An aspartate sits just past a stretch of small alanines and a serine on a helical face of the target, a WXG100 family type VII secretion target from Lentzea. Charged residues and glutamines surround the patch, and the binder is an antibody Fv.

Target sequence: MSGNAFEVTTADLDALAKHIGDISDQIQGEARTVRGAAEQVQSTWAGDAAAAFQNLMNRMDEDVRKLNEALREIQAAIASTADVYQRNEEEQKQAVQGIAGRL

Starting design: VH: QVQLQQPGAELVKPGASVKVSCKASGYTFTDYFMYWVKQRPGQGLEWIGRIVPILGKTNYNQKFKGKATLTVDKSSSTAYMQLSSLTSEDSAVYYCAIGRFDRRYAMEYWGQGTSVTVSS VL: DIVMTQSQKFMSTSVGDRVSVTCKASQNVGNYLAWYQQKPGQSPKALIYSASSRLSGVPDRFTGSGSGTDFTLTISNVQSEDLAEYFCQQGYGGISTFGAGTKLELK

Here is the predicted structure of the unmutated complex.
């Protein structure tokens, strides 16, 4: 056994990138559902409490936007790292084979 | 209705540079990888490189390092490829293309191509 | 670089036939393989990603198979509009590469 640490593969990185994308899509879907429900209530609601509720919903929309942007950045970083990780493994493998090929 | 609009043709002199544009519409520009591909007449496809618009990160085929420079302008949803020190070997059709982050280098949508002609 | 070899440059077929375009990678690329169709004067069109997954709008007669080093694009019930050049592409390495292409000709 080469060690105690878990080995990370490009397949693992690809799967993580897909999972993050799925989570981002799900969060956007749930946020739209919450916003739709909130708008139904607000269509019959007035006064200071209704105005405060609208402000909270606007803040939720902004926080969701920031979260989704962060998730997409993480997804892109992982997806673009998976191919670099494969290249590094191949270079190490070829270096070892070069040594073995001498005598 | 994803669209990648490229100029149809560029005529340039040897030794000069050219900057080929790729204007994206119909999707979220920062959610996809952007790729560039070269094709000379009657020949196959050569992968030039990739840019990750949300990160600005680039990855080049070693053959094109120093020849091609990939950039993006996120505010206009436009990608650019600059080709430098042009020679007749650079005369080709150049495509931009995009692919999903979870599909590696698969290029789901392509521009119509820009025909670059280097003539003396 | 990972070399993608399409051993047949040309293939002749007839409408209704089944034809298989092969692609061999110089090393194991898992299932990170895509297939493209290019008709004269047009941009390439993606057909298959991840070796066997069809893109939206691609007819069921296009089937991708294989993994590792040996890959096949099969066109069942060939139609006249399938006259095109077909390219494989690996997406495994840090630098993606294409096969040289296979032209499908109808007789």
């Amino acid at each position: 056994m080469s060690g105690n640490a878990f080995e990370v593969t490009t397949a693992d990185l690809d799967a993580l990138a897909k999972h993050i994308g799925d989570i981002s899509d799900q969060i956007q879907g749930e946020a739209r559902t919450v916003r739709g429900a909130a708008e139904q209530v607000q269509s019959t609601w007035a006064g200071d409490a209704a105005a405060a509720f609208q402000n909270l919903m606007n803040r939720m929309d902004e926080d969701v936007r920031k979260l989704n942007e962060a998730l997409r950045e993480i997804q892109a970083a992982i997806a673009s790292t998976a191919d670099v990780y494969q290249r590094n493994e191949e270079e190490q493998k070829q270096a070892v084979q070069g040594i073995a090929g001498r005598l | 209705q994803v669209q990648l609009q490229q100029p149809g043709a560029e005529l340039v002199k040897p030794g000069a540079s050219v900057k080929v544009s790729c204007k994206a519409s119909g999707y979220t520009f920062t959610d996809y990888f952007m790729y560039w591909v070269k094709q000379r007449p009657g020949q196959g496809l050569e992968w030039i490189g990739r840019i990750v618009p949300i990160l600005g990160k680039t990855n080049y085929n070693q053959k094109f390092k120093g020849k091609a420079t990939l950039t993006v302008d996120k505010s206009s949803s436009t990608a650019y490829m600059q080709l430098s020190s042009l020679t007749s070997e650079d005369s080709a059709v150049y495509y931009c293309a995009i692919g999903r982050f979870d599909r590696r280098y698969a290029m789901e949508y392509w521009g119509q191509g820009t025909s670059v002609t280097v003539s003396s | 670089d990972i070399v993608m070899t399409q051993s047949q440059k040309f293939m002749s077929t007839s409408v209704g036939d089944r034809v298989s375009v092969t692609c061999k990678a110089s090393q194991n690329v898992g299932n990170y393989l895509a297939w493209y169709q290019q008709k004269p004067g047009q941009s390439p069109k993606a057909l298959i990603y991840s070796a066997s997954s069809r893109l939206s709008g691609v007819p069921d007669r296009f089937t991708g198979s294989g993994s590792g080093t040996d890959f096949t694009l099969t066109i069942s019930n060939v139609q006249s509009e399938d006259l095109a050049e077909y390219f494989c592409q690996q997406g495994y390495g840090g630098i993606s590469t294409f096969g040289a292409g296979t032209k499908l000709e109808l007789k």

Residues are numbered sequentially along each chain, not by an antibody convention. Binder residues are marked heavy or light, and the partners they touch belong to the target. All structures here are computed, so every effect on binding is a prediction rather than a measurement.

## Light 92

Light Tyr92 rests against Gln86. Does light p.Tyr92Phe tighten or loosen binding?

It tightens it, by the look of the model, and this mutant becomes the working design. Phenylalanine keeps Gln86 and also reaches Glu90. The extra contact may help, and the hydroxyl seems dispensable.

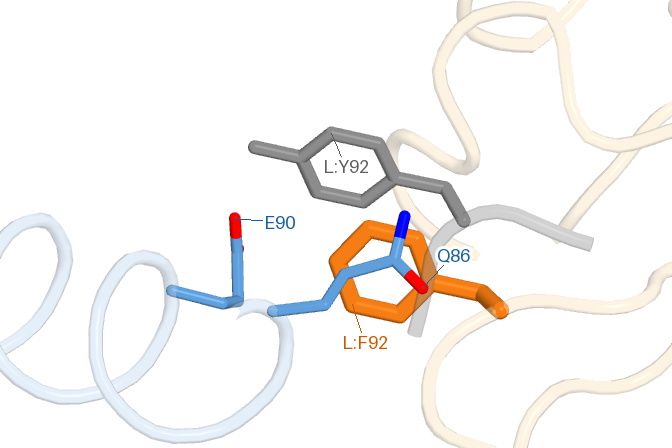
Light p.Tyr92Phe beside Gln86 and Glu90, with the old side chain gray, the new one orange and target residues blue. Throughout, dashed lines are the polar contacts of just the one model drawn; some don't hold up in repeat predictions, and the text doesn't count them.

## Heavy 100 and light 92

Heavy Arg100 has no lasting target contact, while light Phe92 touches Gln86 and Glu90. Is the effect of heavy p.Arg100Pro with light p.Phe92Tyr positive, negative or null?

Null, as predicted, so neither is kept. Proline also lacks a partner, and tyrosine gives up Glu90. That contact may matter little, or the swaps may offset each other.

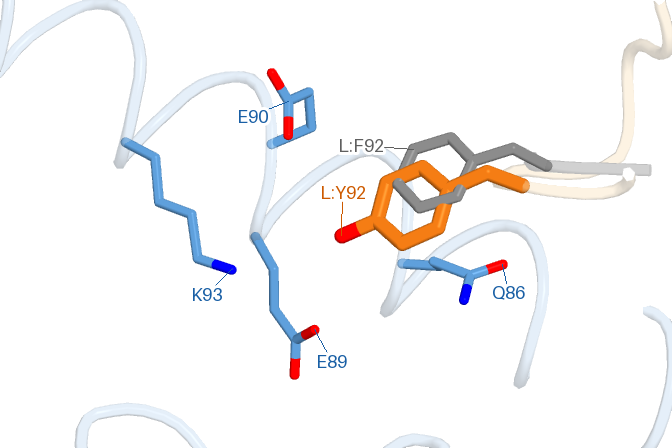
Light p.Phe92Tyr near Gln86 and Glu90.

## Heavy 101

Heavy Phe101 lies against Gln75 and Ala76. Which way does heavy p.Phe101Leu move binding?

The prediction barely moves, and the working design stands. Leucine holds only Gln75, suggesting that an aromatic ring is optional here.

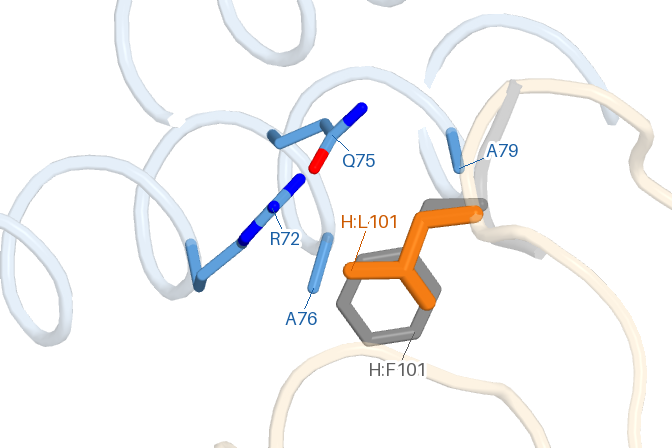
Heavy p.Phe101Leu among Arg72, Gln75, Ala76 and Ala79.

## Heavy 50 and light 32

Heavy Arg50 forms a salt bridge with Asp83. Light Tyr32 hydrogen-bonds to Asp14 and touches Gln86. Do heavy p.Arg50Ser and light p.Tyr32Asp strengthen or weaken the hold?

They weaken it in the model and are dropped. Serine loses the bridge. The new aspartate hydrogen-bonds to Gln86 but brings negative charge close to Asp14, and heavy Arg104 loses its bond to Gln86. Either swap could hurt on this acidic patch.

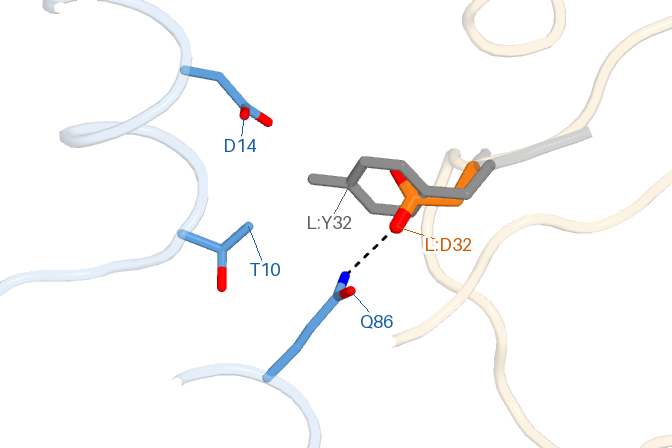
Light p.Tyr32Asp near Thr10, Asp14 and Gln86.

## Heavy 101 and light 32

Heavy Phe101 covers Gln75 and Ala76, and light Tyr32 meets Asp14 and Gln86. What do heavy p.Phe101Tyr and light p.Tyr32Met do to affinity?

Next to nothing is predicted, and neither is adopted. The new tyrosine keeps both contacts, while methionine only grazes Gln86. The hydrogen bond to Asp14 therefore looks expendable, at least in this pairing.

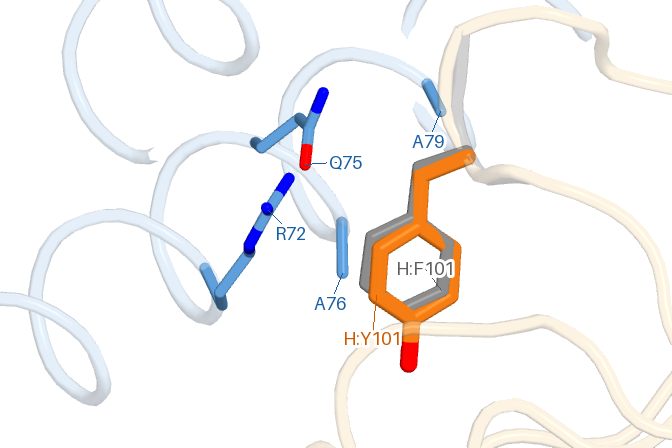
Heavy p.Phe101Tyr among Arg72, Gln75, Ala76 and Ala79.

## Heavy 52 and 101

Heavy Val52 brushes Ala76 and Ser80, and heavy Phe101 sits on Gln75 and Ala76. Does binding rise or fall with heavy p.Val52Thr and p.Phe101Leu?

Predicted binding rises, and both swaps enter the working design. Threonine just skims Ala76, leucine meets Arg72 and Gln75, and heavy Phe33 leaves Ala79. Leucine alone made no difference, so the gain seems to need threonine, by itself or in combination. Its faint contact does not explain why.

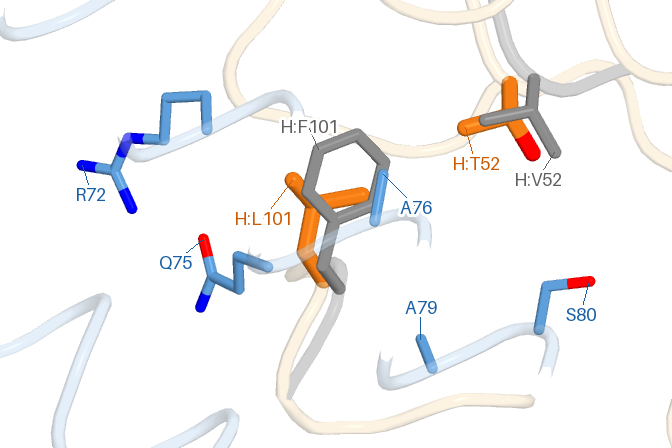
Heavy p.Phe101Leu and p.Val52Thr along Arg72, Gln75, Ala76, Ala79 and Ser80.

## Heavy 50

Heavy Arg50 pairs with Asp83. Is the grip tighter or looser with heavy p.Arg50Trp?

Far looser, by prediction, and the swap is discarded. The model cannot place this mutant reliably. Tryptophan has no charge to offer Asp83 and may also be too bulky. Together with the serine mutant, this suggests that the bridge matters.

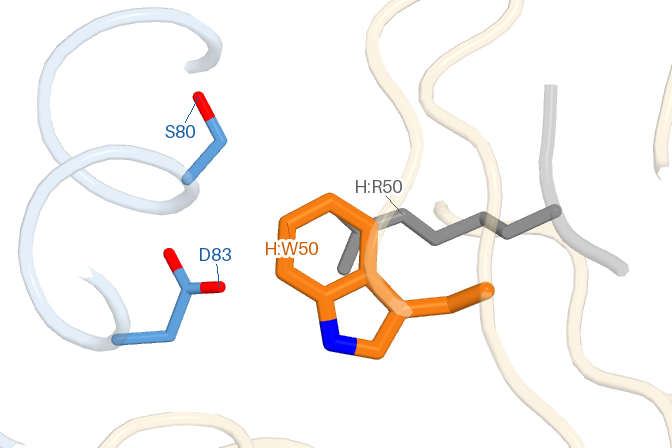
Heavy p.Arg50Trp near Ser80 and Asp83.

## Heavy 102 and light 93

Heavy Asp102 leans on Ala17 and Lys18, and the backbone of light Gly93 hydrogen-bonds to Gln86 and Arg87. Do heavy p.Asp102Leu and light p.Gly93Glu have a positive, negative or null effect?

The predicted effect is strongly negative, and both are set aside. No dependable pose emerges. Leucine removes a charge that complements Lys18, and glutamate may disturb a close backbone approach, but their shares cannot be separated.

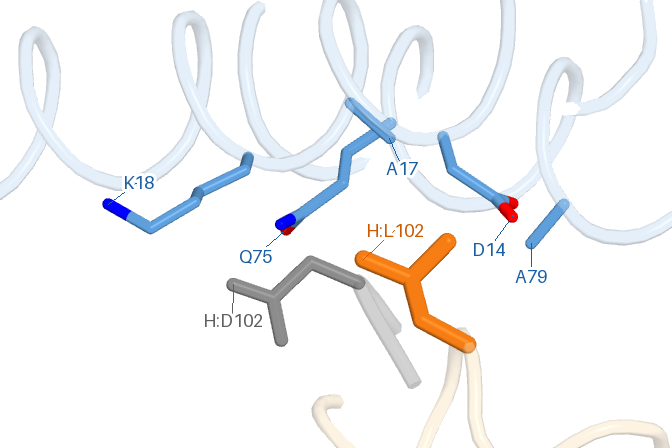
Heavy p.Asp102Leu near Asp14, Ala17, Lys18 and Gln75.

## Heavy 32 and light 92

Heavy Tyr32 has no regular partner on the target, while light Phe92 touches Gln86 and Glu90. In which direction do heavy p.Tyr32Arg and light p.Phe92Tyr take binding?

Upward, in the model, and the working design takes both. Arginine makes no lasting contact, and tyrosine keeps only Gln86. Heavy Asp31 gains a hydrogen bond to Gln28, though it nears the like-charged Asp25, and the heavy Leu101 backbone bonds to Gln75. Heavy Asp102 eases off Lys18, while heavy Arg104 loses its Asp14 bridge and Ala79 contact. The benefit may be indirect, through resettled loops.

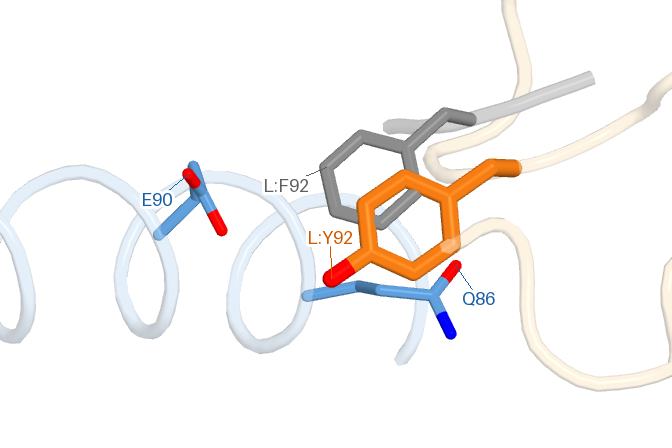
Light p.Phe92Tyr beside Gln86 and Glu90.

## Heavy 103 and light 94

Heavy Arg103 bridges Asp14 and Asp83, lies across Ala79 and Ala82, and hydrogen-bonds to Gln86. The light Gly94 backbone bonds to Asp83. Do heavy p.Arg103Lys and light p.Gly94Val tighten or loosen binding?

They loosen it greatly, judging by the model, and are left out. Lysine finds no stable partner, valine merely grazes Arg87, and heavy Leu101 loses its backbone bond. Lysine keeps the charge but probably cannot match arginine's broad, branched tip for serving several partners. Valine may also crowd the loop.

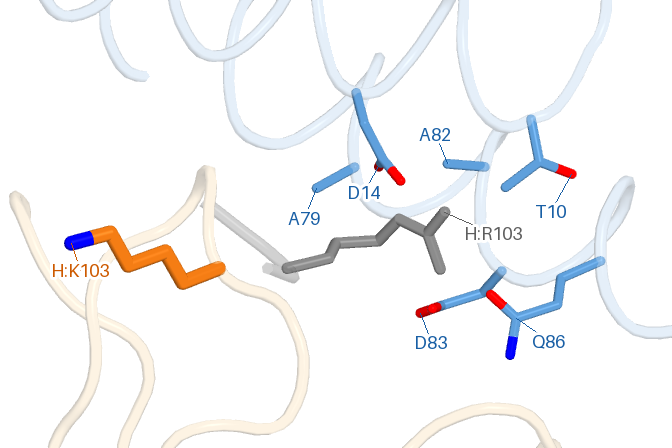
Heavy p.Arg103Lys among Asp14, Ala79, Ala82, Asp83 and Gln86.

## Heavy 54 and 101

Heavy Ile54 rests on Arg72 and Glu73. Heavy Leu101 touches Arg72 and Gln75, bonding to the latter through its backbone. How do heavy p.Ile54Ser and p.Leu101Asp affect affinity?

The expected effect is sharply negative, so the working design is unchanged. The mutant has no trustworthy pose. Both swaps remove nonpolar bulk around Arg72, whose long stem may need that cover more than it needs another acid.

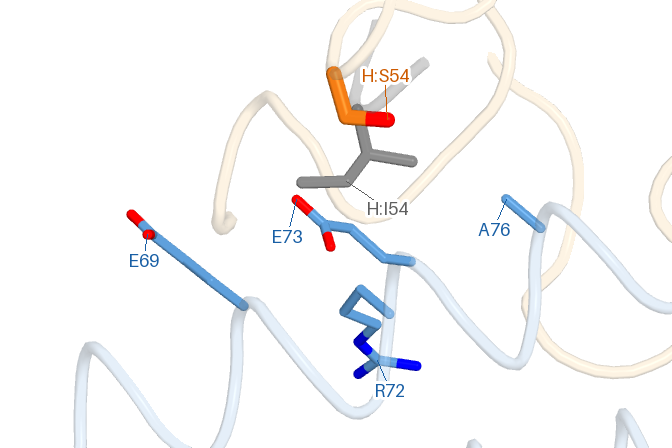
Heavy p.Ile54Ser, laid onto the earlier design's pose, near Glu69, Arg72, Glu73 and Ala76.

## Heavy 53 and 102

Heavy Pro53 makes no consistent target contact, and heavy Asp102 now only brushes Lys18. Where does binding go with heavy p.Pro53Thr and p.Asp102Asn?

Downward, the model predicts, and neither stays. Threonine has no partner, while asparagine settles on Ala17 and Lys18. Heavy Arg104 takes over Asp14 and Ala79 from heavy Arg103, heavy Leu101 loses its backbone bond, and heavy Arg32 nears the like-charged Arg72. Losing proline's rigidity or aspartate's charge may unsettle the loops.

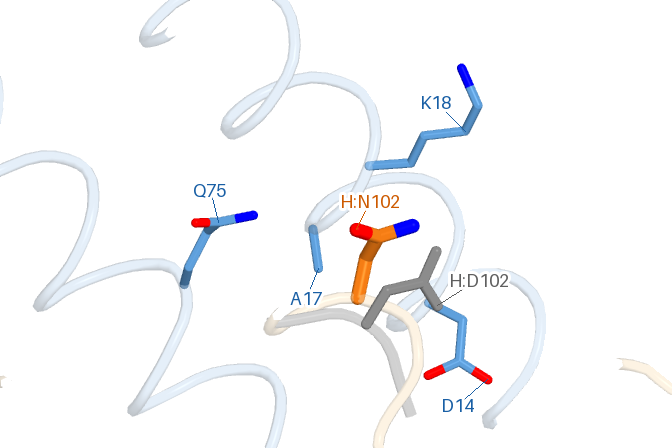
Heavy p.Asp102Asn near Asp14, Ala17, Lys18 and Gln75.

## Light 92 and 94

Light Tyr92 touches Gln86, and the light Gly94 backbone bonds to Asp83. Is binding firmer or weaker with light p.Tyr92His and p.Gly94His?

Weaker, in the prediction, and the pair is not retained. Light His92 trades Gln86 for Glu90, and light His94 only skims Asp83 and Arg87. Heavy Arg103 leaves both alanines, and heavy Asp31 loses Gln28. As with valine, a side chain at light 94 may spoil the backbone bond, though neither was tried alone.

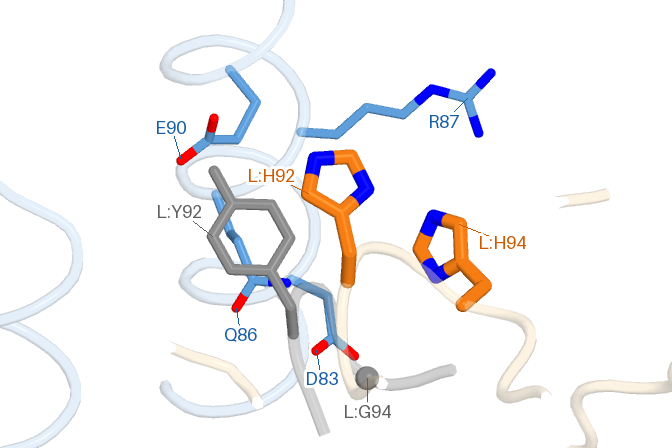
Light p.Tyr92His and p.Gly94His beside Asp83, Gln86, Arg87 and Glu90.

## Heavy 101 and 102

Heavy Leu101 engages Arg72 and Gln75, while heavy Asp102 grazes Lys18. Do heavy p.Leu101Arg and p.Asp102Leu add to affinity or subtract from it?

They subtract heavily from predicted affinity and are dropped. The pose shifts, with arginine bridging Asp25 and bonding to the Gly21 backbone but lying close to Arg72. Leucine just reaches Gln75, and heavy Arg103 again cedes Asp14 to heavy Arg104. Repulsion from Arg72 may contribute, as may the loss of heavy Asp102.

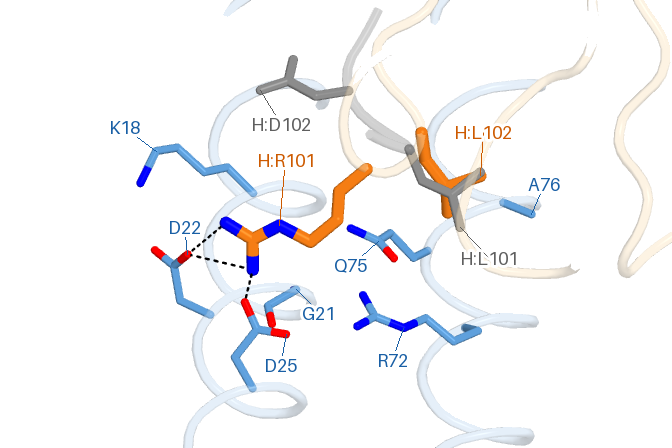
Heavy p.Leu101Arg and p.Asp102Leu near Lys18, Gly21, Asp25, Arg72 and Gln75.

## Light 93 and 95

The light Gly93 backbone bonds to Gln86 and Arg87, and light Ile95 brushes Arg87. Does binding go up or down with light p.Gly93Asn and p.Ile95Trp?

Down, as modelled, so the working design remains. Asparagine keeps the Gln86 bond, packs against that residue and bonds to Glu90, but loses the bond to Arg87. Tryptophan lies against Arg87. The added contacts do not explain the decline, though strain in the loop might.

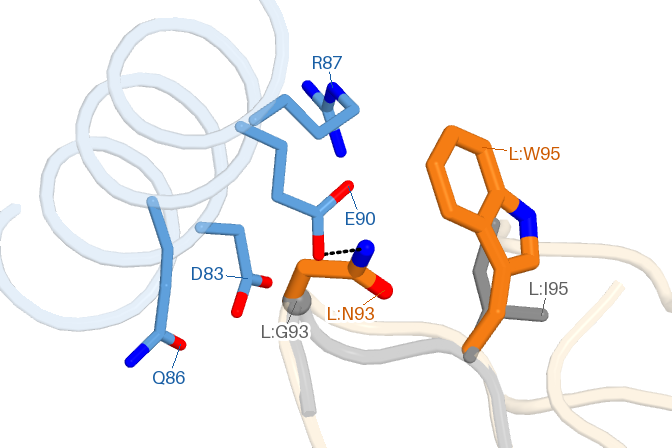
Light p.Gly93Asn and p.Ile95Trp beside Asp83, Gln86, Arg87 and Glu90.

## What does this target want?

The best design carries heavy p.Tyr32Arg, p.Val52Thr and p.Phe101Leu, with the light chain back at its starting sequence. It has a confidently modelled interface and is predicted to bind far better than the start.

Final design: VH: QVQLQQPGAELVKPGASVKVSCKASGYTFTDRFMYWVKQRPGQGLEWIGRITPILGKTNYNQKFKGKATLTVDKSSSTAYMQLSSLTSEDSAVYYCAIGRLDRRYAMEYWGQGTSVTVSS VL: DIVMTQSQKFMSTSVGDRVSVTCKASQNVGNYLAWYQQKPGQSPKALIYSASSRLSGVPDRFTGSGSGTDFTLTISNVQSEDLAEYFCQQGYGGISTFGAGTKLELK

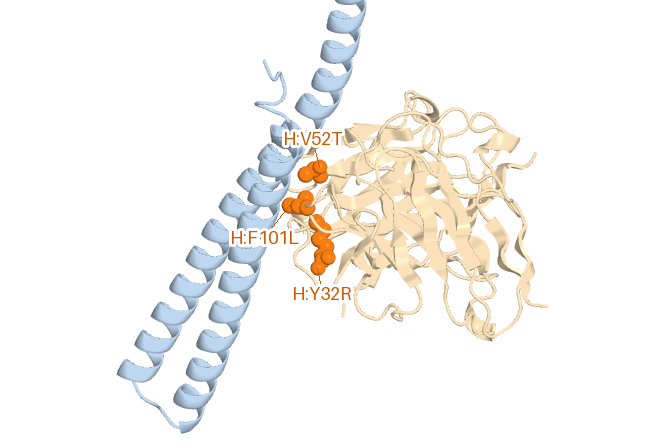
The final complex, with the target pale blue, the binder pale orange and side chains that differ from the start as orange spheres.

The predictions favor arginines at the acidic patch: heavy Arg50 facing Asp83, and heavy Arg103 spanning Asp14 and Asp83. Around Arg72, they favor heavy Asp31 for a salt bridge and uncharged bulk at heavy 54 and 101, with leucine, phenylalanine or tyrosine tolerated at 101. Light 92 accepts tyrosine or phenylalanine against Gln86, and glycines at light 93 and 94 let the backbone bond to Asp83, Gln86 and Arg87. Heavy Thr52 and Arg32 accompany predicted gains despite little direct contact.

The models argue against replacing either bridging arginine, charging heavy 101, putting an acid at light 32, giving up heavy Asp102 or enlarging the two glycines. Most of these cautions come from paired swaps, so only the cost of tryptophan at heavy 50 is pinned to a single change.